# Reshaping a minibinder against ribosome hibernation promoting factor

The target is ribosome hibernation promoting factor from an unclassified Elusimicrobiota bacterium. Its site centres on hydrophobic and aromatic side chains carried by β-strands and adjoining loops.

Target sequence: MQINITGRNVKQTEALKDYVTKKIERLSRYLDKIINVQVKLEVEKYRHIAELKIHIEGHIFKATATDRDLYAAVDLALDKVERQISKHKEILKKHHTKAAGKRTEEEEFHKEEEIFTVVRQYEPKMSTPKQAVKEMESQSSSFYVFINTFTNKLNVTYKRVNGSTGLIELDY

Starting minibinder, 67 residues: SMYKEMVKFVKTLQGILFYLKFKLGVNSEKLRKVVNQMKQVFREMFGEDEDFLFEMDMTYEYVKNSQ

Structure prediction before any mutation:
């Protein structure tokens, strides 16, 4: 598998190259043999543009994304390409299962949420651990992050797989 | 769904790291310690999910290199 990264008005740091390479290598673990990946990066003032073109056994999957952050643009473009590849696999699977006459449900492949949406504003609320557990329950959430009023540090309350409630104070 | 909660957890980690770095000025060494704590919380909540644990490491790299 060959990965080519080109840029226009982009400083290609080792961190950026490593980030892009690691993300693509991870994706390749779930795909048929990738022949070539072309990554085009461009910065135009506040517009950071990433274009991914992935060549897989006679197919070309291409996606472009723009964001205010180049890493986010890369993540968005990767997510789009992954969705295209998954849709392609589903079409092949559908032709196979059409012969079997089976329908498939519960397979929620990348439903509309992107794993790496940039969270630029995060405002944790002040709380006691007791109140935080109640808030977690009221939201029907499996975890809740808050500023512990006793310590002034971020804490996380959460539900373990065994059903017990955990609490951890982040060390910073 | 469990998948949805795992996605929410990774997004929350990103938010925490941005808050710590840019609002509180926490250095990269301390951010790594926080990521390791959150990975342990993740394991206690969801078990060993190699892909999401990888994404948490990539979240650290992203925030560390952000300006």

Binder helices 1 and 2 cover target Tyr122, Phe143, Tyr158, Leu170 and Tyr172, while helix 3 meets a basic patch at target Lys23, Arg26 and Arg29. All structures and binding effects described here are predicted, not measured. Each trial changes the parent, meaning the best design so far.

## Trial 1: Position 44

Aspartate in place of binder Glu44 scores level with the parent. The shorter residue keeps a backbone hydrogen bond to target Val161 but loses target Tyr158 and the salt bridge to Arg160, suggesting that these side-chain contacts are dispensable. Glu44 stays.

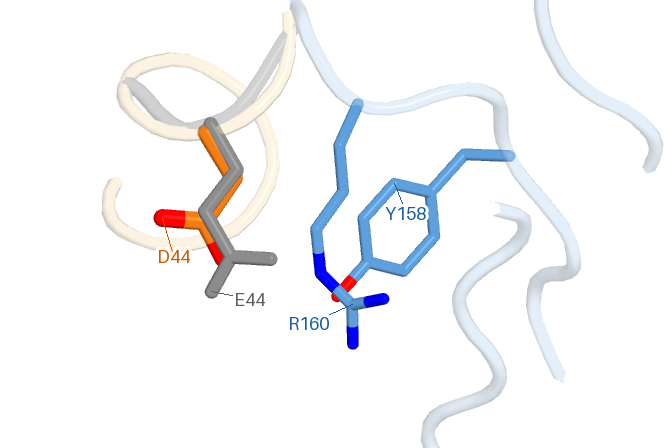
Aspartate (orange) in place of binder Glu44 (gray), with target Tyr158 and Arg160 (blue). Throughout, dashed lines are the polar contacts of just the one model drawn; a bond that most other predictions lack is treated as absent in the text.

## Trial 2: Position 46

Leucine in place of binder Phe46 has a neutral predicted effect. Neither side chain touches the target consistently, and the parent stands.

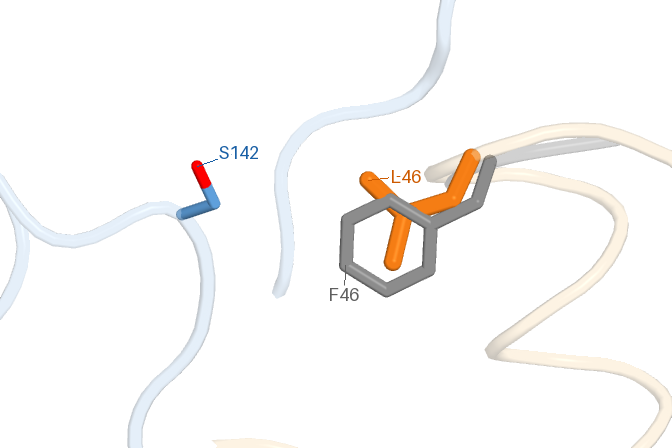
Leucine in place of binder Phe46, with target Ser142.

## Trial 3: Position 37

With tryptophan in place of binder Gln37, the design is about as likely to bind, by the model. Glutamine lies against target Ile168, Leu170 and Asp171 and hydrogen-bonds to the backbone of Glu169 and Asp171. Tryptophan retains only Ile168, and the contacts do not explain why this costs so little. Gln37 stays.

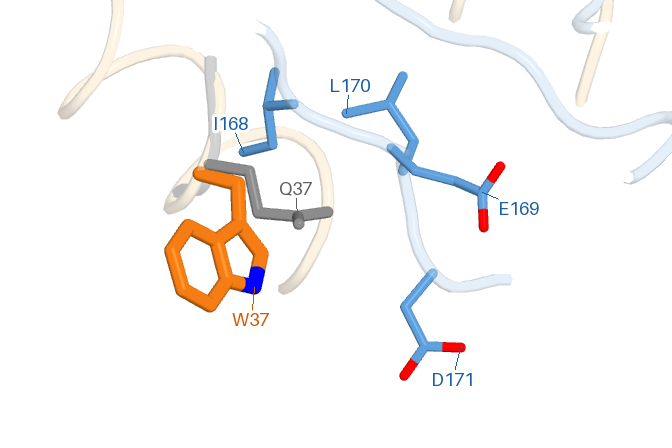
Tryptophan in place of binder Gln37, with target Ile168 through Asp171.

## Trial 4: Position 10

Threonine in place of binder Val10 leaves predicted stability essentially unchanged. Valine only grazes target Ile115, so the polar replacement, which makes no lasting contact, has little to lose. It is not adopted.

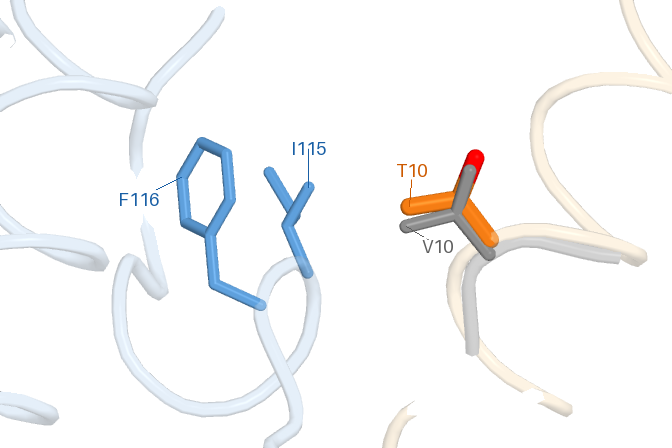
Threonine in place of binder Val10, with target Ile115 and Phe116.

## Trial 5: Positions 30 and 37

Arginine in place of binder Lys30 and lysine in place of Gln37 together score alongside the parent, which stands. Position 30 now merely brushes target Tyr172, and position 37 keeps target Leu170 but loses its backbone hydrogen bonds. Again those bonds appear optional.

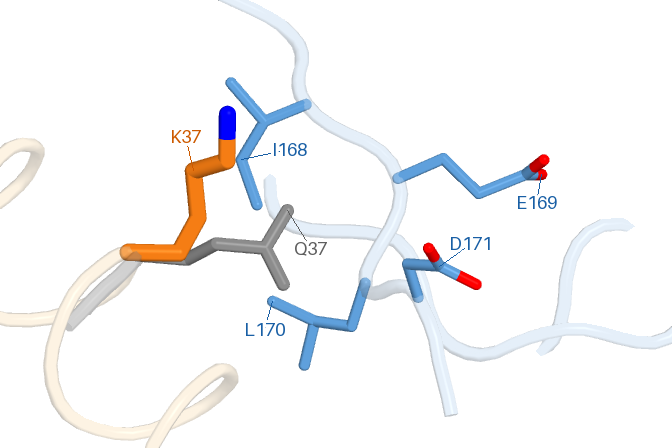
Lysine in place of binder Gln37, with target Ile168 through Asp171.

## Trial 6: Positions 12 and 15

Tyrosine in place of binder Thr12 and tryptophan in place of Gly15 have no appreciable predicted effect. The indole lies along target Val118 and Tyr122 through Pro124, while position 12 keeps target Phe143 and loses Tyr122. The binder shifts, dropping hydrogen bonds to target Ser141 and Val119, which may offset the added packing. Neither change is kept.

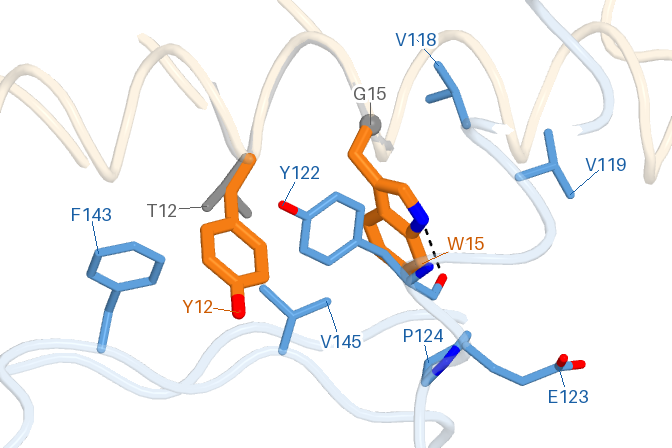
Tryptophan in place of binder Gly15 and tyrosine in place of Thr12, with target Tyr122, Pro124 and Phe143, the parent overlaid on the new pose.

## Trial 7: Position 9

Tyrosine in place of binder Phe9 is predicted neither to stabilize nor to destabilize the complex. Either ring rests against target Phe143, and the hydroxyl seems to add little. Phe9 stays.

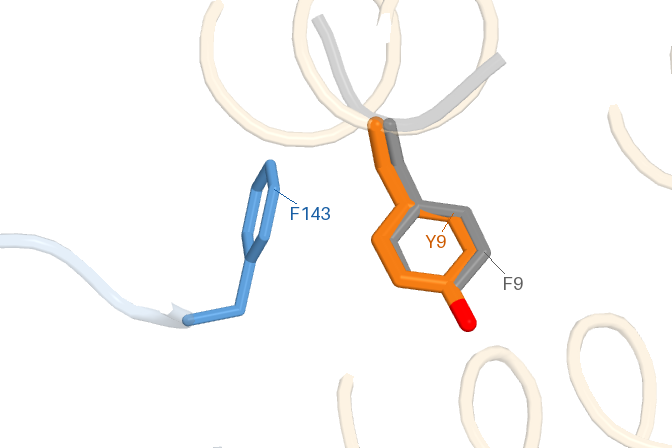
Tyrosine in place of binder Phe9, with target Phe143.

## Trial 8: Position 26

Leucine in place of binder Val26 scores about even and is not retained. This loop residue still meets target Tyr172, but binder Leu24 and Lys30 leave that ring, so the larger side chain seems only to redistribute packing.

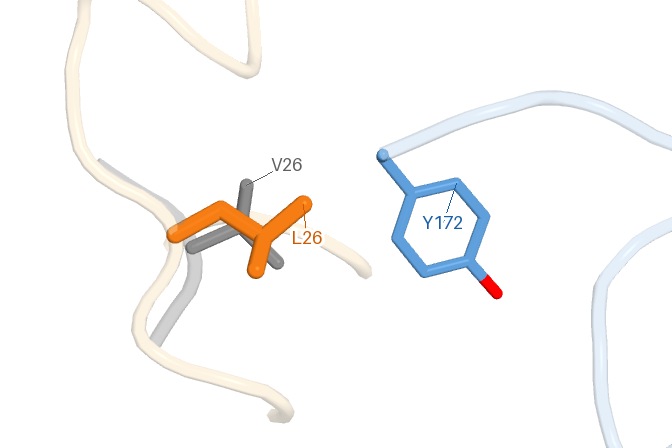
Leucine in place of binder Val26, with target Tyr172.

## Trial 9: Positions 41 and 52

Phenylalanine in place of binder Val41 and glutamate in place of Phe52 are predicted to destabilize the complex severely. The new ring adds target Val156 to valine's partners, Tyr158 and Ile168, but the binder shifts and helix 1 loses contacts with target Ile115 and Ser141. Binder Phe52 scarcely reaches the target, so a charge there might instead disturb the binder's own packing. Crowding at 41 is also plausible, and both changes are discarded.

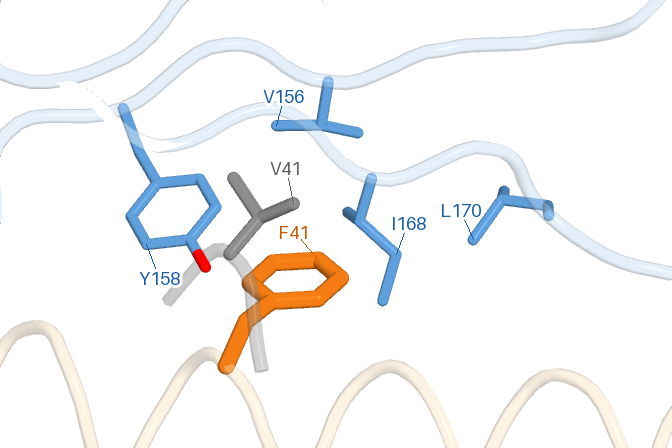
Phenylalanine in place of binder Val41, with target Val156, Tyr158, Ile168 and Leu170.

## Trial 10: Position 50

For aspartate in place of binder Glu50, the predicted effect is neutral. The backbone still hydrogen-bonds to target Arg26, but the salt bridges to Arg26 and Arg29 disappear, implying that they contribute little. The parent stands.

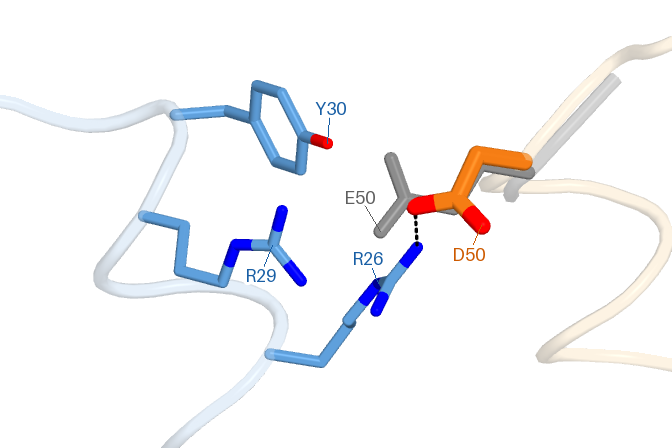
Aspartate in place of binder Glu50, with target Arg26, Arg29 and Tyr30.

## Trial 11: Positions 16 and 41

Leucine in place of binder Ile16 and alanine in place of Val41 score much like the parent. Leucine exchanges target Val145 for Leu154, while alanine keeps target Tyr158 and loses Ile168. This hydrophobic surface apparently tolerates some aliphatic repacking. Neither change carries forward.

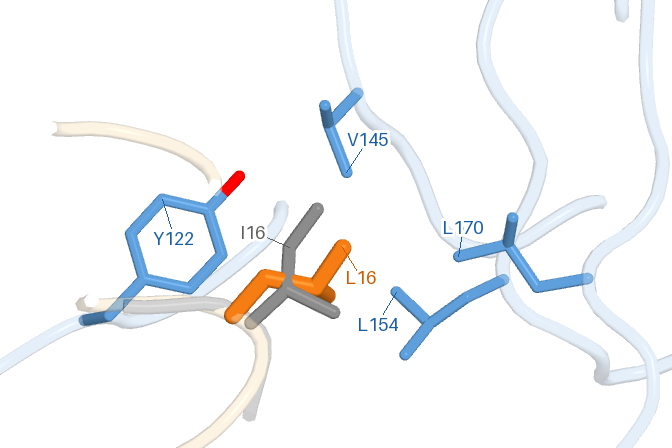
Leucine in place of binder Ile16, with target Tyr122, Val145, Leu154 and Leu170.

## Trial 12: Positions 11 and 14

Arginine in place of binder Lys11 and serine in place of Gln14 are predicted to stabilize the complex. Where lysine contacts target Glu114 and Ile115, arginine lies against Val119. Serine preserves the hydrogen bond to the target Val119 backbone and adds packing against Val118.

Binder Gly15 also gains a backbone hydrogen bond with target Val119, and binder Phe18 reaches target Val118. The smaller serine may let this loop settle closer to helix 1, although neither change is tested alone. Both enter the new parent.

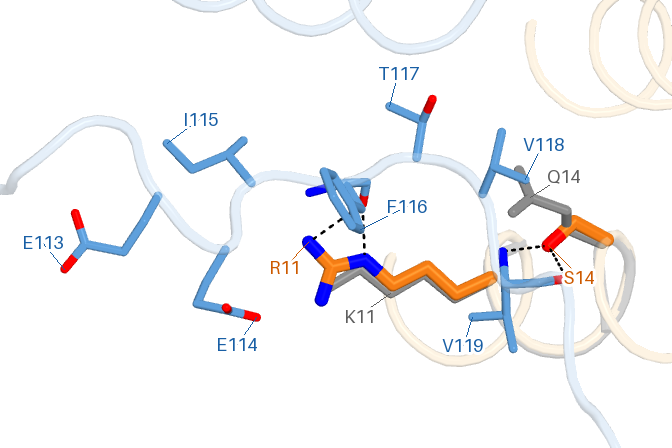
Arginine in place of binder Lys11 and serine in place of Gln14, with target Glu113 through Val119.

## Trial 13: Positions 33 and 34

With aspartate in place of binder Lys33 and tryptophan in place of Val34, the design is less likely to bind, by the model. Tryptophan keeps target Leu170 but loses Tyr172, and contacts from binder Ile16, Lys30 and Gln37 fall away. Its bulk may be responsible, or the aspartate may repel target Asp171. The pair is dropped.

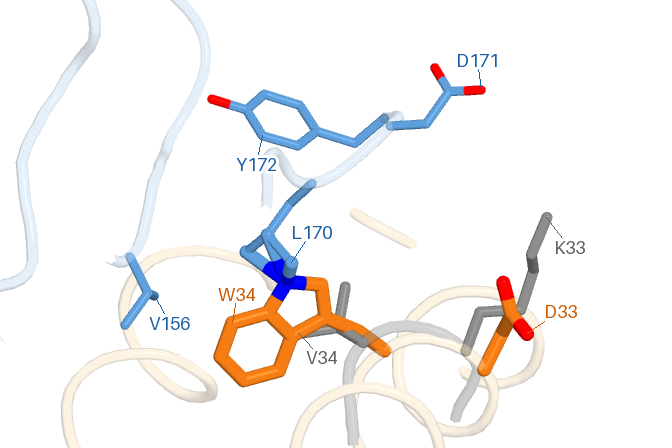
Tryptophan in place of binder Val34 and aspartate in place of Lys33, with target Leu170, Asp171 and Tyr172.

## Trial 14: Positions 5 and 9

Arginine in place of binder Glu5 and histidine in place of Phe9 have a negative predicted effect. Arginine forfeits the hydrogen bond to target Ser142. Histidine still touches target Phe143, which gains helix 2 contacts but loses binder Lys8. Either the charge reversal or the more polar ring could be at fault, and neither is kept.

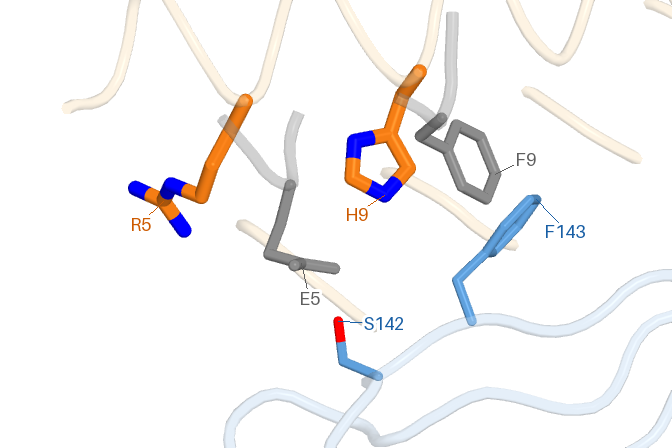
Arginine in place of binder Glu5 and histidine in place of Phe9, with target Ser142 and Phe143.

## Trial 15: Positions 14 and 45

Threonine in place of binder Ser14 and tyrosine in place of Met45 score below the parent, which stands. Threonine only skims target Val119, and the loop contacts of binder Gly15 and Phe18 vanish, perhaps crowded out by its methyl group. Tyrosine trades methionine's packing against target Phe143 and Tyr158 for Lys159 and Arg160. Either loss could explain the result.

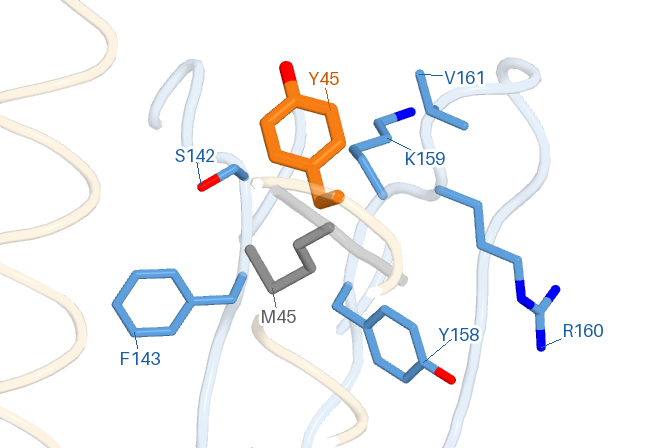
Tyrosine in place of binder Met45, with target Phe143, Tyr158, Lys159 and Arg160.

## Trial 16: Position 62

Tryptophan in place of binder Tyr62 is predicted to destabilize the complex. It retains target Tyr19, Asp69, Tyr71 and Val118 and adds Ala72, but binder Phe18 leaves target Val118. That loss may matter, though the contacts give no clear explanation. Tyr62 stays.

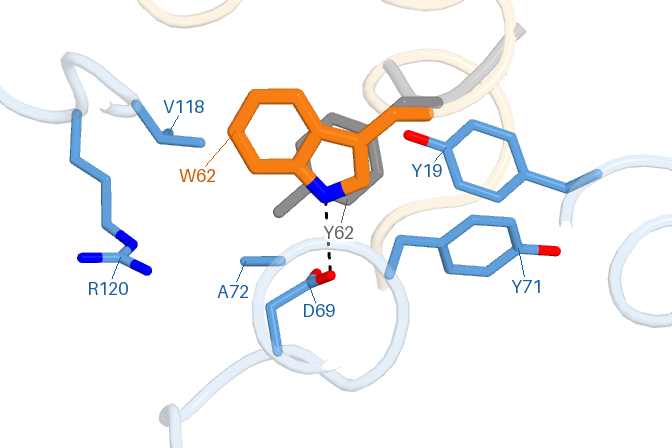
Tryptophan in place of binder Tyr62, with target Tyr19, Asp69, Tyr71, Ala72 and Val118.

## Trial 17: Positions 38 and 54

Glutamate in place of binder Met38 and serine in place of Phe54 score far below the parent, and the binder docks differently. Methionine's packing against target Val156 and Leu170 gives way to glutamate contacts with Tyr158 and Ile168, while serine loses target Arg26. Burying a carboxylate is probably costly, but removing the ring may also contribute. Both are discarded.

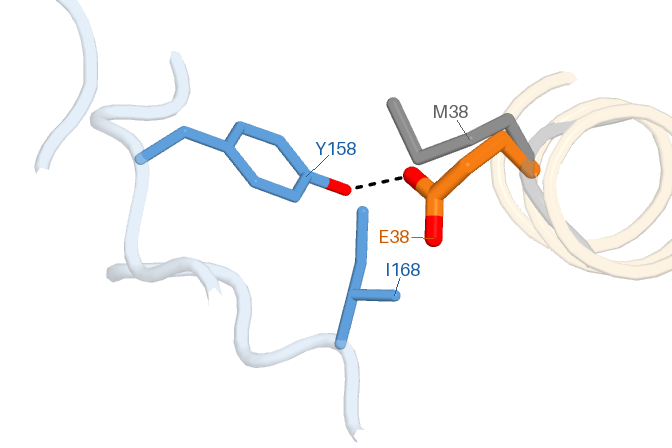
Glutamate in place of binder Met38, with target Tyr158 and Ile168, the parent overlaid on the new pose.

## Trial 18: Position 55

Methionine in place of binder Glu55 has a positive predicted effect and is kept. A salt bridge to target Lys23 gives way to packing against target Phe116, a natural partner for a flexible, nonpolar side chain. The binder moves: its Glu50 and Asp51 release target Arg29 and Arg26, and its Phe54 finds target Ile60. Hydrophobic packing seems to serve helix 3 better than those charge pairs.

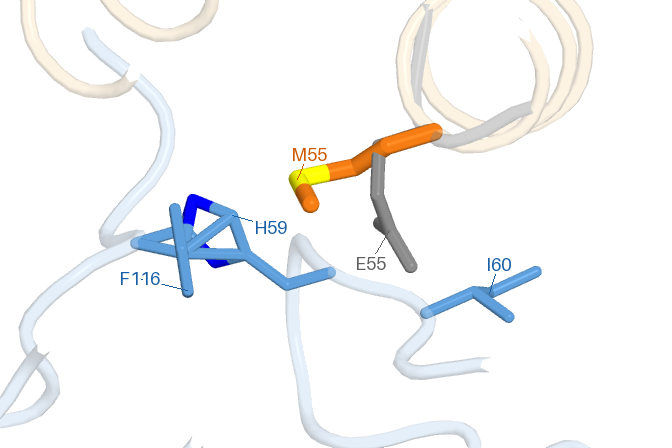
Methionine in place of binder Glu55, with target His59, Ile60 and Phe116, the parent overlaid on the new pose.

## The resulting design

The best design comes from trial 18 and carries Arg11, Ser14 and Met55. It scores far above the start, with a confidently predicted interface.

Final sequence: SMYKEMVKFVRTLSGILFYLKFKLGVNSEKLRKVVNQMKQVFREMFGEDEDFLFMMDMTYEYVKNSQ

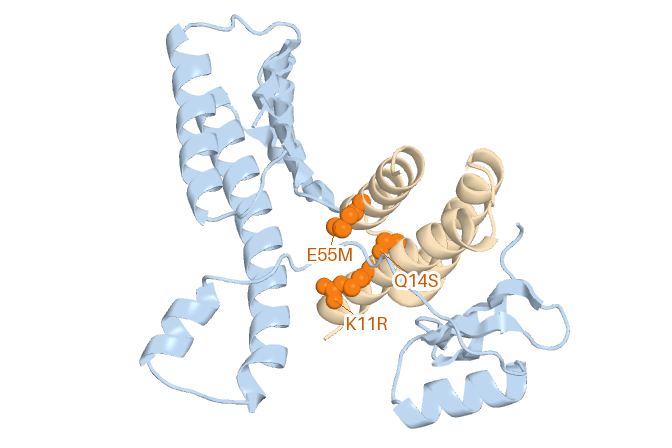
The final complex, with the target pale blue, the binder pale orange and the changed side chains as orange spheres.

## What this target wants

The predictions favor nonpolar cover over the target's strands and adjoining loops: binder Phe9 against target Phe143, binder Ile16, Val34 and Met38 around target Leu170, and binder Val41 and Met45 against target Tyr158. They also favor a close fit to target Val118 and Val119, with a small serine at binder position 14 accompanied by Arg11, Gly15 and Phe18. On helix 3, they prefer hydrophobic Met55 facing target Phe116, with binder Phe54 against target Ile60.

The polar side-chain contacts of binder positions 37, 44 and 50 appear negotiable. The model disfavors tryptophan at 62. On the less certain evidence of paired changes, it also argues against large aromatics at 34, 41 and 45, acids at 33, 38 and 52, arginine at 5, histidine at 9, branching at 14 and loss of the ring at 54.